# Reshaping a minibinder's interface with BCL2 like 15

The target was BCL2 like 15 from Neognathae.

Target sequence: MRTFEEQTVCVVEALFDDLLNEDEADFRCLQTDSGVSVQSEEEPPSGFDPVIIANRLRQIGDQCNMDFERVSSQVLREVLMGKMEKFGAAVDSLCRRWSDQNPELVYERAFLSVSVKLMMYILKKGAANVNPGHLVKAINENTQVKNYIEARGGWEKLDN

Starting binder: NPEIEELRRIIERLKAAGASSLQMFKNISYASRPLSYIEWLDRRGASEERVQSKINFLRRYLEELERQQ

Modelled complex:
């Protein structure tokens, strides 16, 4: 049986697989001449399915409409320049800013949304030193987020 | 992992040689992201089959880029 922290790894890796598959499709334009078989993922089993949960997490990230290029934040600029050890601090700073502007936001949901959106943004810009561990660490070290998810039935019930 | 180091050397060689086009520059630059992910998977002890599958894909891709240079 997986712990919450182990489930976070599975979910975030599935998220990275999905995000990097978009890049792999671009790479495959150079290679794929013969219509290699496409595996269907349309009907995964119920329960803990990291692919389904990662899709829900991606949708939560899409709810963040923050323009990271316009935000005045030293820690965010350091992360965008490659200092990924500061990823969690950047997320926290951005969450406070977003919550100040939108007091109806639940903190834990804002944290998930910002952490995922920023990770997607960094990957889209081509940053070389990013890996799942940065997002996993940010989520697993946030006790409020862990408690929020577990109180709602765990990762498998996220936005279900 | 010696296969991951080989892939890193190929990427650095492609970068050092310079890109023949804007598309080639983009393709070479993007190869570092799947390499970093493969390093993560290997370091955390993901299955050998999963790691090898991603290594094989990236190697084939990089070899095609070298052929096109």
């Amino acid at each position: 049986m997986r712990t919450f922290e182990e489930q976070t790894v599975c979910v975030v890796e599935a998220l990275f697989d999905d995000l990097l598959n978009e890049d792999e499709a671009d790479f495959r334009c150079l290679q794929t001449d013969s219509g290699v078989s496409v595996q269907s993922e349309e009907e995964p089993p119920s329960g803990f399915d990291p692919v389904i949960i990662a899709n829900r997490l991606r949708q939560i990230g899409d709810q963040c409409n923050m323009d990271f290029e316009r935000v005045s934040s030293q820690v965010l600029r350091e992360v965008l320049m490659g200092k990924m050890e500061k990823f969690g601090a950047a997320v926290d700073s951005l969450c406070r800013r977003w919550s100040d502007q939108n007091p109806e936001l639940v903190y834990e949901r804002a944290f998930l949304s910002v952490s995922v959106k920023l990770m997607m943004y960094i990957l889209k810009k081509g940053a070389a030193n990013v890996n799942p561990g940065h997002l996993v660490k940010a989520i697993n070290e946030n006790t409020q987020v862990k408690n929020y998810i577990e109180a709602r039935g765990g990762w498998e019930k996220l936005d279900n | 992992n010696p296969e991951i180091e080989e892939l890193r050397r190929i990427i650095e060689r492609l970068k050092a040689a310079g890109a023949s086009s804007l598309q080639m520059f983009k393709n070479i630059s993007y190869a570092s992201r799947p390499l970093s992910y493969i390093e993560w998977l290997d370091r955390r002890g993901a299955s050998e089959e999963r790691v090898q599958s991603k290594i094989n894909f990236l190697r084939r891709y990089l070899e095609e880029l070298e052929r096109q240079q």

Every structure and outcome here was computed rather than measured, so the effects on binding are informed guesses.

## The central face of helix 2

The first step, Tyr30Ser/Ala31Met, ranked lower than the starting binder and was dropped. Neither helix 2 position had held a steady contact with the target, and the variant could not be placed reliably, so the contacts did not explain the loss.

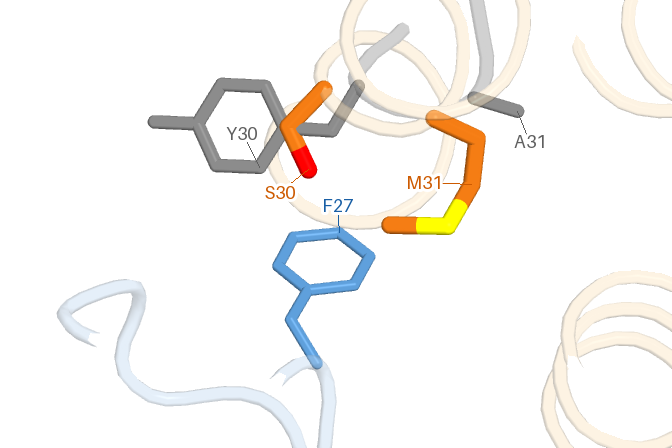
Tyr30Ser/Ala31Met with target Phe27, showing old side chains in gray, new ones in orange and target residues in blue. Each close-up shows one of several predicted models, with close polar atoms joined by dashes; the text goes by what most predictions agree on, which may be fewer bonds.

Tyr37Phe/Arg43Gln was predicted to improve binding and became the running best. Binder Tyr37 had hydrogen-bonded to target Asp17 and the Glu13 backbone. Phenylalanine gave up those bonds but packed against target Glu13, Phe16, Asp17, Leu20 and Pro132, suggesting that the ring mattered more than the hydroxyl in this partly hydrophobic site. Binder position 43 made no lasting contact in either form, though its contribution could not be separated.

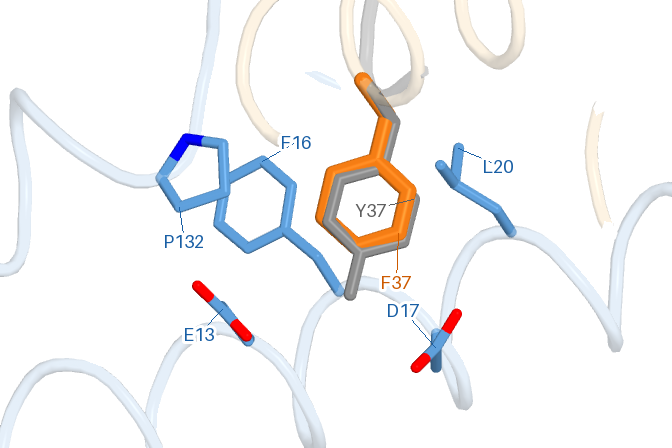
Tyr37Phe among target Glu13, Phe16, Asp17, Leu20 and Pro132.

With Arg33Leu/Trp40Gln, predicted affinity fell sharply. Binder Arg33 had formed a salt bridge with target Asp23 and a hydrogen bond to the Leu123 backbone, while binder Trp40 had covered target Val9, Glu13 and Asn131 through Gly133. No dependable complex emerged, plausibly because a charge and a broad ring disappeared together.

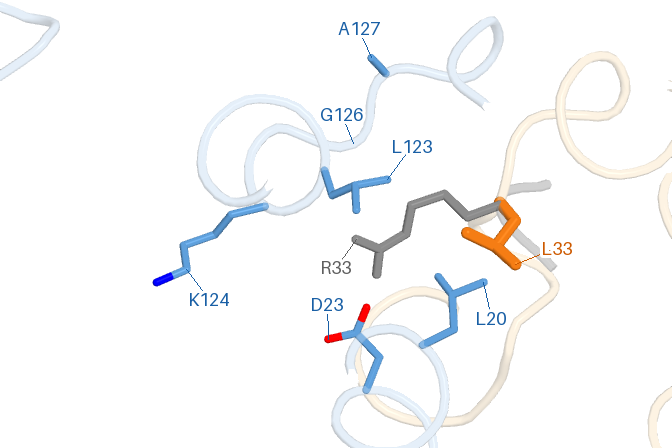
Arg33Leu, overlaid on the earlier pose, with target Leu20, Asp23, Leu123 and Gly126.

Trp40Tyr/Arg60Ala outperformed the running best in silico and was carried forward. Binder Tyr40 still lay against target Asn131, Pro132 and Gly133, and it traded contact with target Val9 for a hydrogen bond to Glu13. That bond may have outweighed some packing lost at binder Leu41 and Arg44. The accompanying swap, on helix 3, had no steady partner before or after.

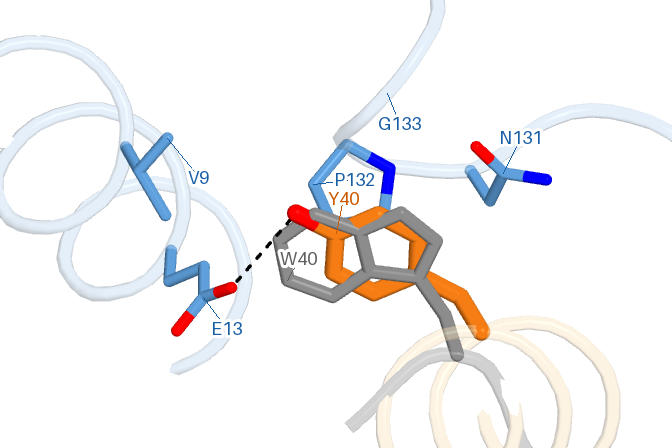
Trp40Tyr beside target Val9, Glu13, Asn131, Pro132 and Gly133.

The calculation strongly disfavored Tyr40Thr/Ala60Met and left its binding mode unresolved. Threonine was probably too short to cover the target's Pro132 loop and also reach Glu13. Binder Ala60 had not engaged the target, making the lost ring the likelier cause.

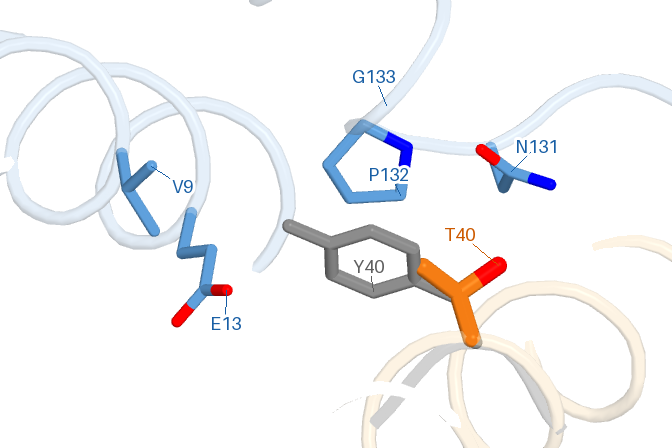
Tyr40Thr, superimposed on the earlier pose, with target Glu13, Asn131, Pro132 and Gly133.

## Helix 2 and the flanking target loops

Asn27Leu/Ser32Ala left the ranking essentially unchanged and was not kept. Binder Asn27 had grazed target Leu30, whereas leucine rested against target Asp26, an unpromising partner for a hydrocarbon side chain. Binder position 32 only brushed target Ala128 either way.

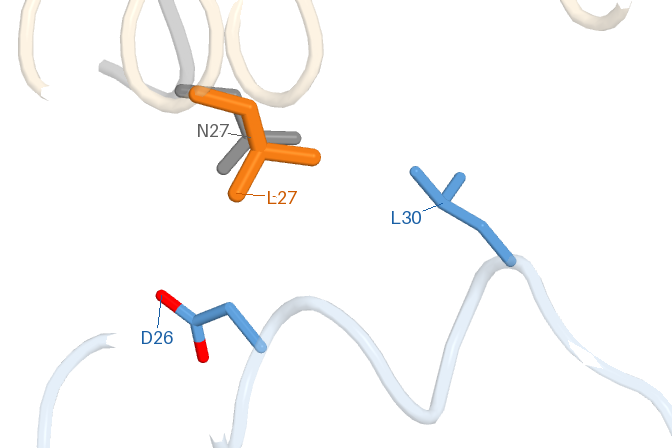
Asn27Leu near target Asp26 and Leu30.

The next step, Tyr30Phe/Leu41Ser/Tyr61Gln, ranked far lower. Binder Tyr30 and Leu41 had made only glancing contact with target Lys124 and Glu13, respectively, while Tyr61 on binder helix 3 had leaned on target Phe27. Losing that aromatic pairing may have hurt, but with three swaps and no trustworthy structure the cause stayed open.

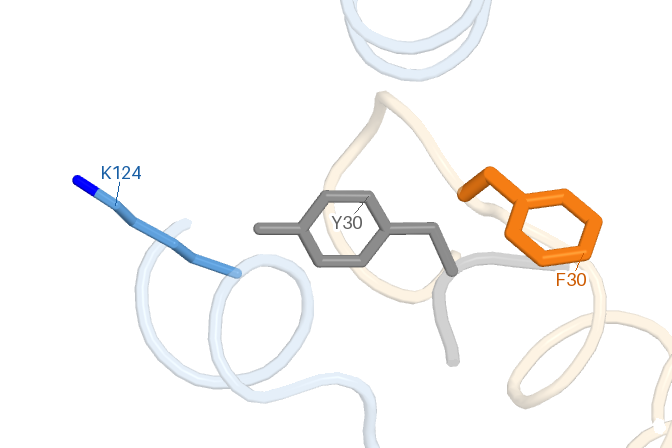
Tyr30Phe, laid onto the earlier pose, with target Lys124.

Arg33Leu/Phe37Ala/Arg44Lys/Arg50Tyr was predicted to impair binding severely, and the variant had no convincing placement. It removed the ring that sat against target Phe16, Leu20 and Pro132. It also neutralized binder Arg33, the partner of target Asp23, and binder Arg50, the partner of target Glu13 and Asp17. Lysine retained the charge at binder position 44, presumably too little to compensate.

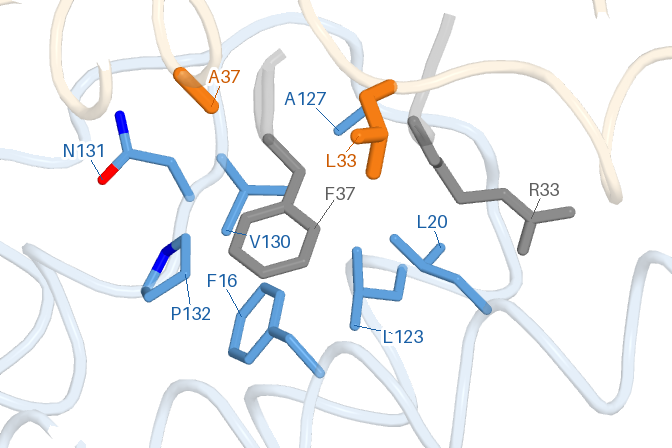
Phe37Ala and Arg33Leu, overlaid on the earlier pose, with target Phe16, Leu20, Leu123 and Pro132.

Ser29Gln/Arg33Lys underperformed by a wide margin in silico. Lysine preserved arginine's links to target Asp23, Leu123 and Gly126, and binder Gln29 just reached target Gly126. Binder Ser36 even gained a hydrogen bond to the target's Val130 backbone, so the contacts offered no explanation.

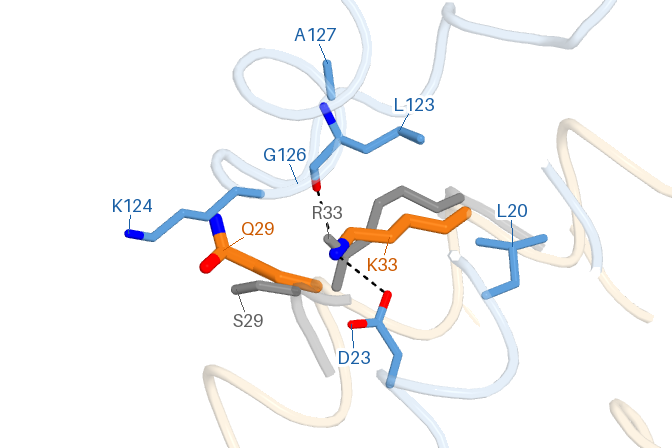
Arg33Lys and Ser29Gln with target Leu20, Asp23, Leu123 and Gly126.

Predicted affinity dropped steeply for Phe37Tyr/Tyr40Met, which yielded no reliable complex. Methionine could supply neither the flat ring nor the hydrogen bond to target Glu13 that binder Tyr40 had provided. Tyrosine at binder position 37 had allowed a defined interface in the starting design, which pointed toward position 40 or the combination.

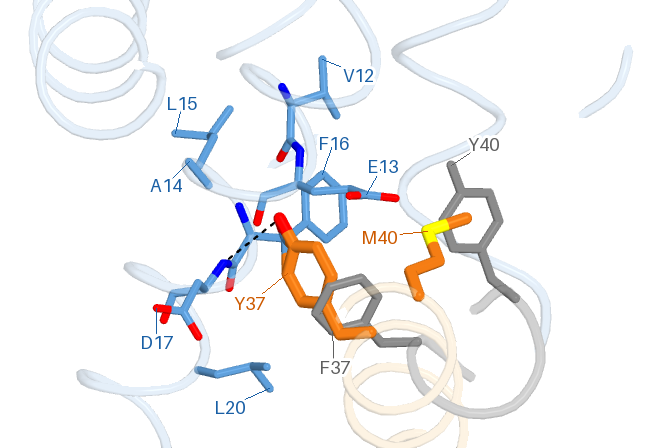
Phe37Tyr/Tyr40Met with target Glu13, Phe16, Asp17 and Leu20.

## Around target Leu20, Asp23 and Ala128

Ser32Leu/Tyr61His ranked higher and took over as the running best. Binder Leu32 still only skimmed target Ala128, and binder His61 exchanged packing against target Phe27 for a faint contact with Arg28. Neither explained the gain directly, although binder Arg33 now also nestled against target Leu20 and Asp23, hinting at an indirect effect.

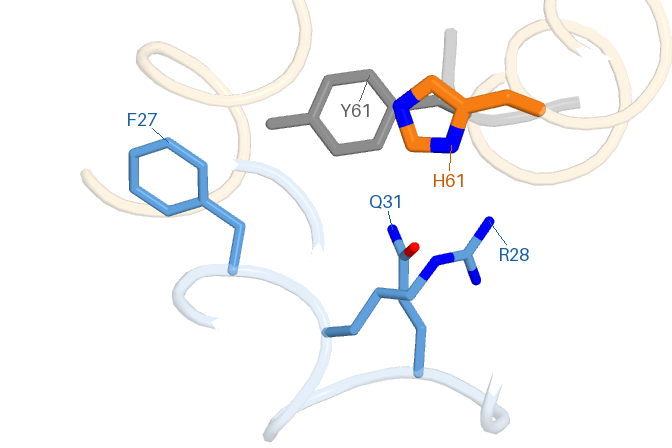
Tyr61His near target Phe27, Arg28 and Gln31.

Gln23Ile/Leu32Ile/Arg33Lys/Lys54Arg was heavily disfavored by the calculation. Neither isoleucine found a steady partner, while binder Lys33 and Arg54 maintained the salt bridges to target Asp23 and Asp17. However, the binder shifted, and its Tyr30 lost both a hydrogen bond to the target's Lys124 backbone and contact with Gly126. Conserving the charges was apparently not enough to conserve the fit.

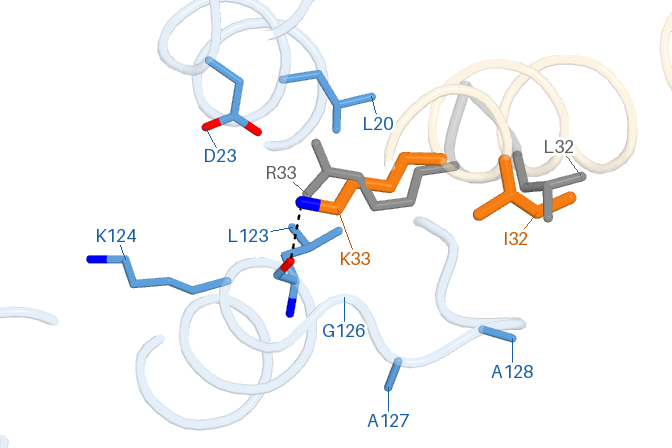
Arg33Lys and Leu32Ile with target Asp23, Leu123, Lys124, Gly126 and Ala128.

Leu32Ser/Arg33Lys/Ala60Arg lowered predicted affinity. Binder Lys33 kept the polar bonds to target Asp23 and Leu123 but no longer packed against Gly126, and binder Ser32 and Arg60 had no consistent contacts. Binder Tyr30 again let go of target Lys124 and Gly126, a possible cost when no new contact replaced them.

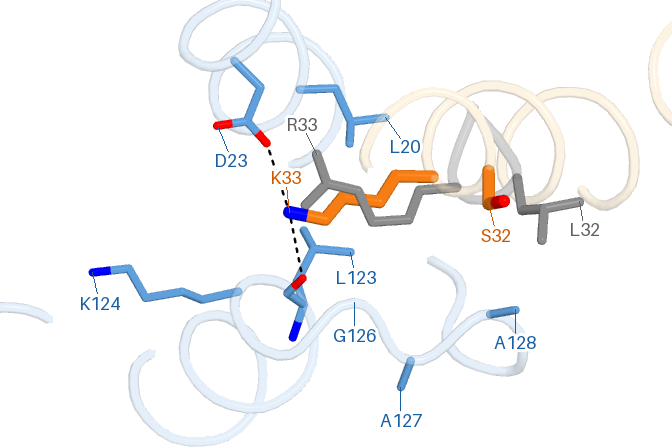
Arg33Lys and Leu32Ser with target Leu20, Asp23, Leu123 and Ala128.

The calculation favored Leu32Ser/Arg33Lys/Pro34Gln/His61Tyr, making it the running best. Binder Gln34 packed against target Leu20, which proline had hardly reached, and binder Tyr61 regained target Phe27. Binder Tyr30 lost the same contacts as before but this time settled onto target Leu20, while binder Arg50 gave up its bridge to target Asp17.

Since the preceding step shared the first two swaps, the difference lay at binder positions 34, 60 and 61. Proline disrupts helical hydrogen bonding, so replacing it may have helped helix 2 fit with lysine next door.

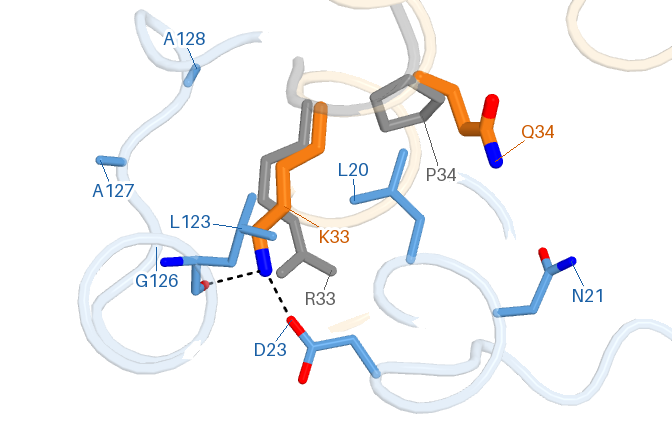
Arg33Lys and Pro34Gln with target Leu20, Asn21, Asp23 and Leu123.

## Helix 3 and the target's Phe27 loop

Arg50Tyr/Tyr61Phe underperformed in silico. Binder position 50 lost its salt bridge with target Glu13, leaving a tyrosine that merely grazed Asp17, and binder Phe37 also slipped off target Glu13. Because binder Phe61 still met target Phe27, the missing charge seemed the more probable cause.

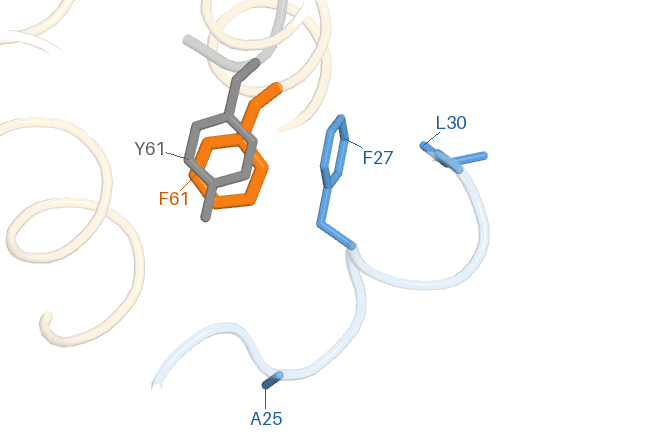
Tyr61Phe beside target Ala25, Phe27 and Leu30.

Predicted affinity rose with Lys15Arg/Ala60Arg/Glu64Ile, and all three swaps were kept. Binder Glu64 had touched target Cys29; now binder Ile64 and Arg60 both packed against target Leu30, a natural partner for isoleucine and for arginine's aliphatic stem. Arg15, on binder helix 1, stayed out of the interface.

Helix 2 engaged the same loop: binder Gln23 and Asn27 hydrogen-bonded to the backbones of target Glu24 and Asp26, and binder Lys26 paired with target Glu24. This wider grip may have offset binder Phe37 losing target Leu20.

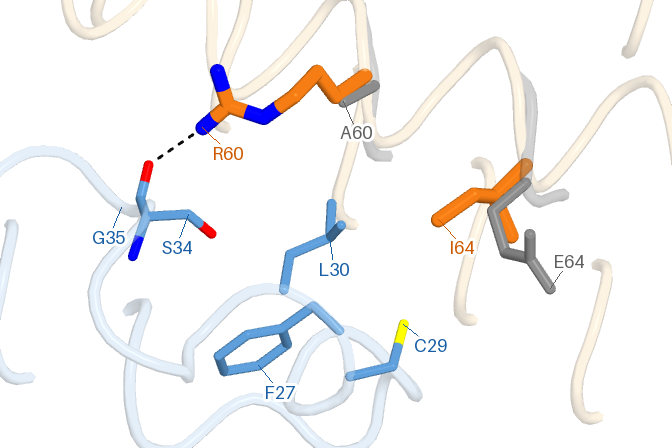
Ala60Arg and Glu64Ile with target Phe27, Cys29, Leu30, Ser34 and Gly35.

## Helix 2 along the target's acidic stretch

Tyr30Phe/Arg44Lys ranked far below the running best. Binder Tyr30 had contacted target Leu20, Asp23, Ala25 and Phe27, but phenylalanine retained only Asp23 and Ala25. Binder Lys44 held the bridge to target Glu13 without reaching Val9, and hydrogen bonds from binder Ser29 and Tyr61 to the target backbone vanished. Two conservative swaps thus seemed to loosen a broad area.

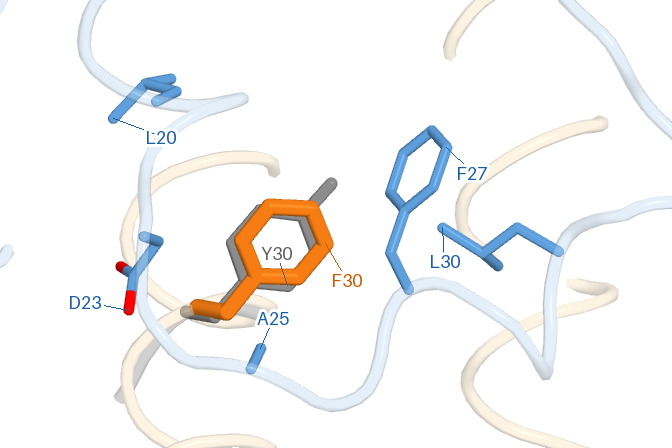
Tyr30Phe among target Leu20, Asp23, Ala25, Phe27 and Leu30.

Gln34Tyr/Phe37Tyr was predicted to impair binding. Binder Tyr37 recovered its hydrogen bonds to target Glu13 and Asp17, but binder Tyr34 made only slight contact with target Leu20, and binder Lys33 lost its packing against target Leu20 and Ala128. The added bonds may not have repaid the lost packing and the cost of stripping water from a hydroxyl.

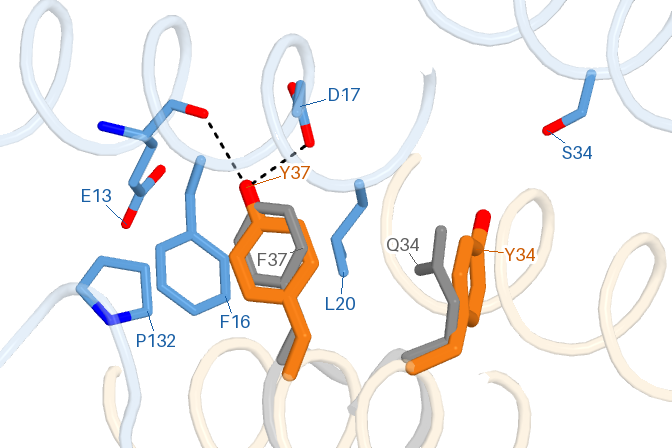
Phe37Tyr and Gln34Tyr with target Glu13, Phe16, Asp17, Leu20 and Pro132.

Lys26Ala/Lys33Arg brought a large fall in predicted affinity. Alanine erased the salt bridge to target Glu24, and binder Gln23 and Asn27 lost their bonds to that loop. Binder Arg33 still paired with target Asp23 but no longer bonded to the Leu123 backbone. Arginine had served in earlier running bests, so release of the loop was a plausible cause, though neither swap was tested alone.

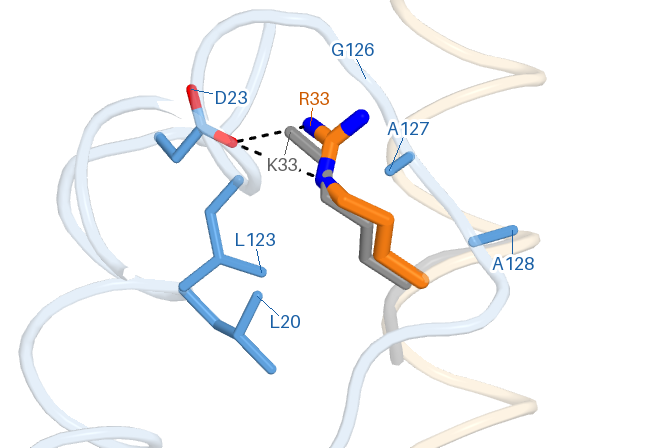
Lys33Arg with target Asp23, Leu123, Gly126 and Ala127.

## The whole interface

The best design came from the Lys15Arg/Ala60Arg/Glu64Ile step and ranked far above the start. Its net swaps were Lys15Arg/Arg33Lys/Pro34Gln/Tyr37Phe/Trp40Tyr/Arg43Gln/Glu64Ile.

Final binder: NPEIEELRRIIERLRAAGASSLQMFKNISYASKQLSFIEYLDQRGASEERVQSKINFLRRYLEILERQQ

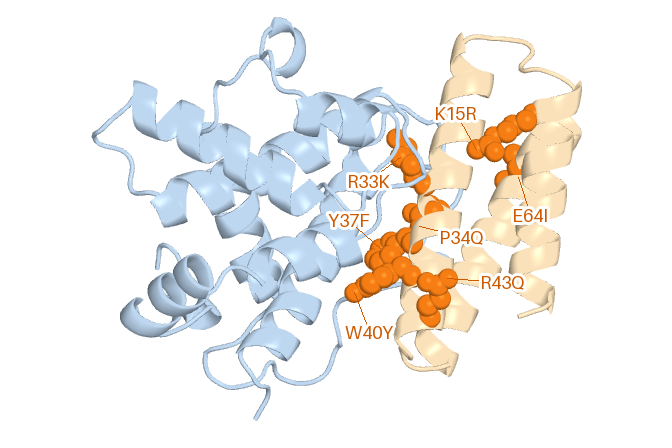
The final complex, with the target pale blue, the binder pale orange and side chains that differ from the start as orange spheres.

The predictions favored an aromatic center on binder helix 2: phenylalanine at 37 against target Phe16 and Pro132, and tyrosine at 40 spanning target Glu13 and the Pro132 loop. Around it, they favored positive charges facing the target's acids, with binder Arg44 and Arg50 at target Glu13, binder Lys54 at target Asp17, and binder Lys26 at target Glu24. Target Asp23 called for a basic residue at binder position 33, where the choice of lysine or arginine appeared to depend on the accompanying swaps.

The top-ranked model also used binder Tyr30 and Gln34 to cover target Leu20, and binder Phe57, Arg60, Tyr61 and Ile64 to supply nonpolar surface around target Leu30, with the tyrosine also reaching target Phe27.

Because swaps always came in groups, the warnings are inferences too. The predictions disfavored designs that removed a ring at binder position 37 or 40, neutralized 26, 33 or 50, replaced Tyr30, or shortened Arg44 to lysine.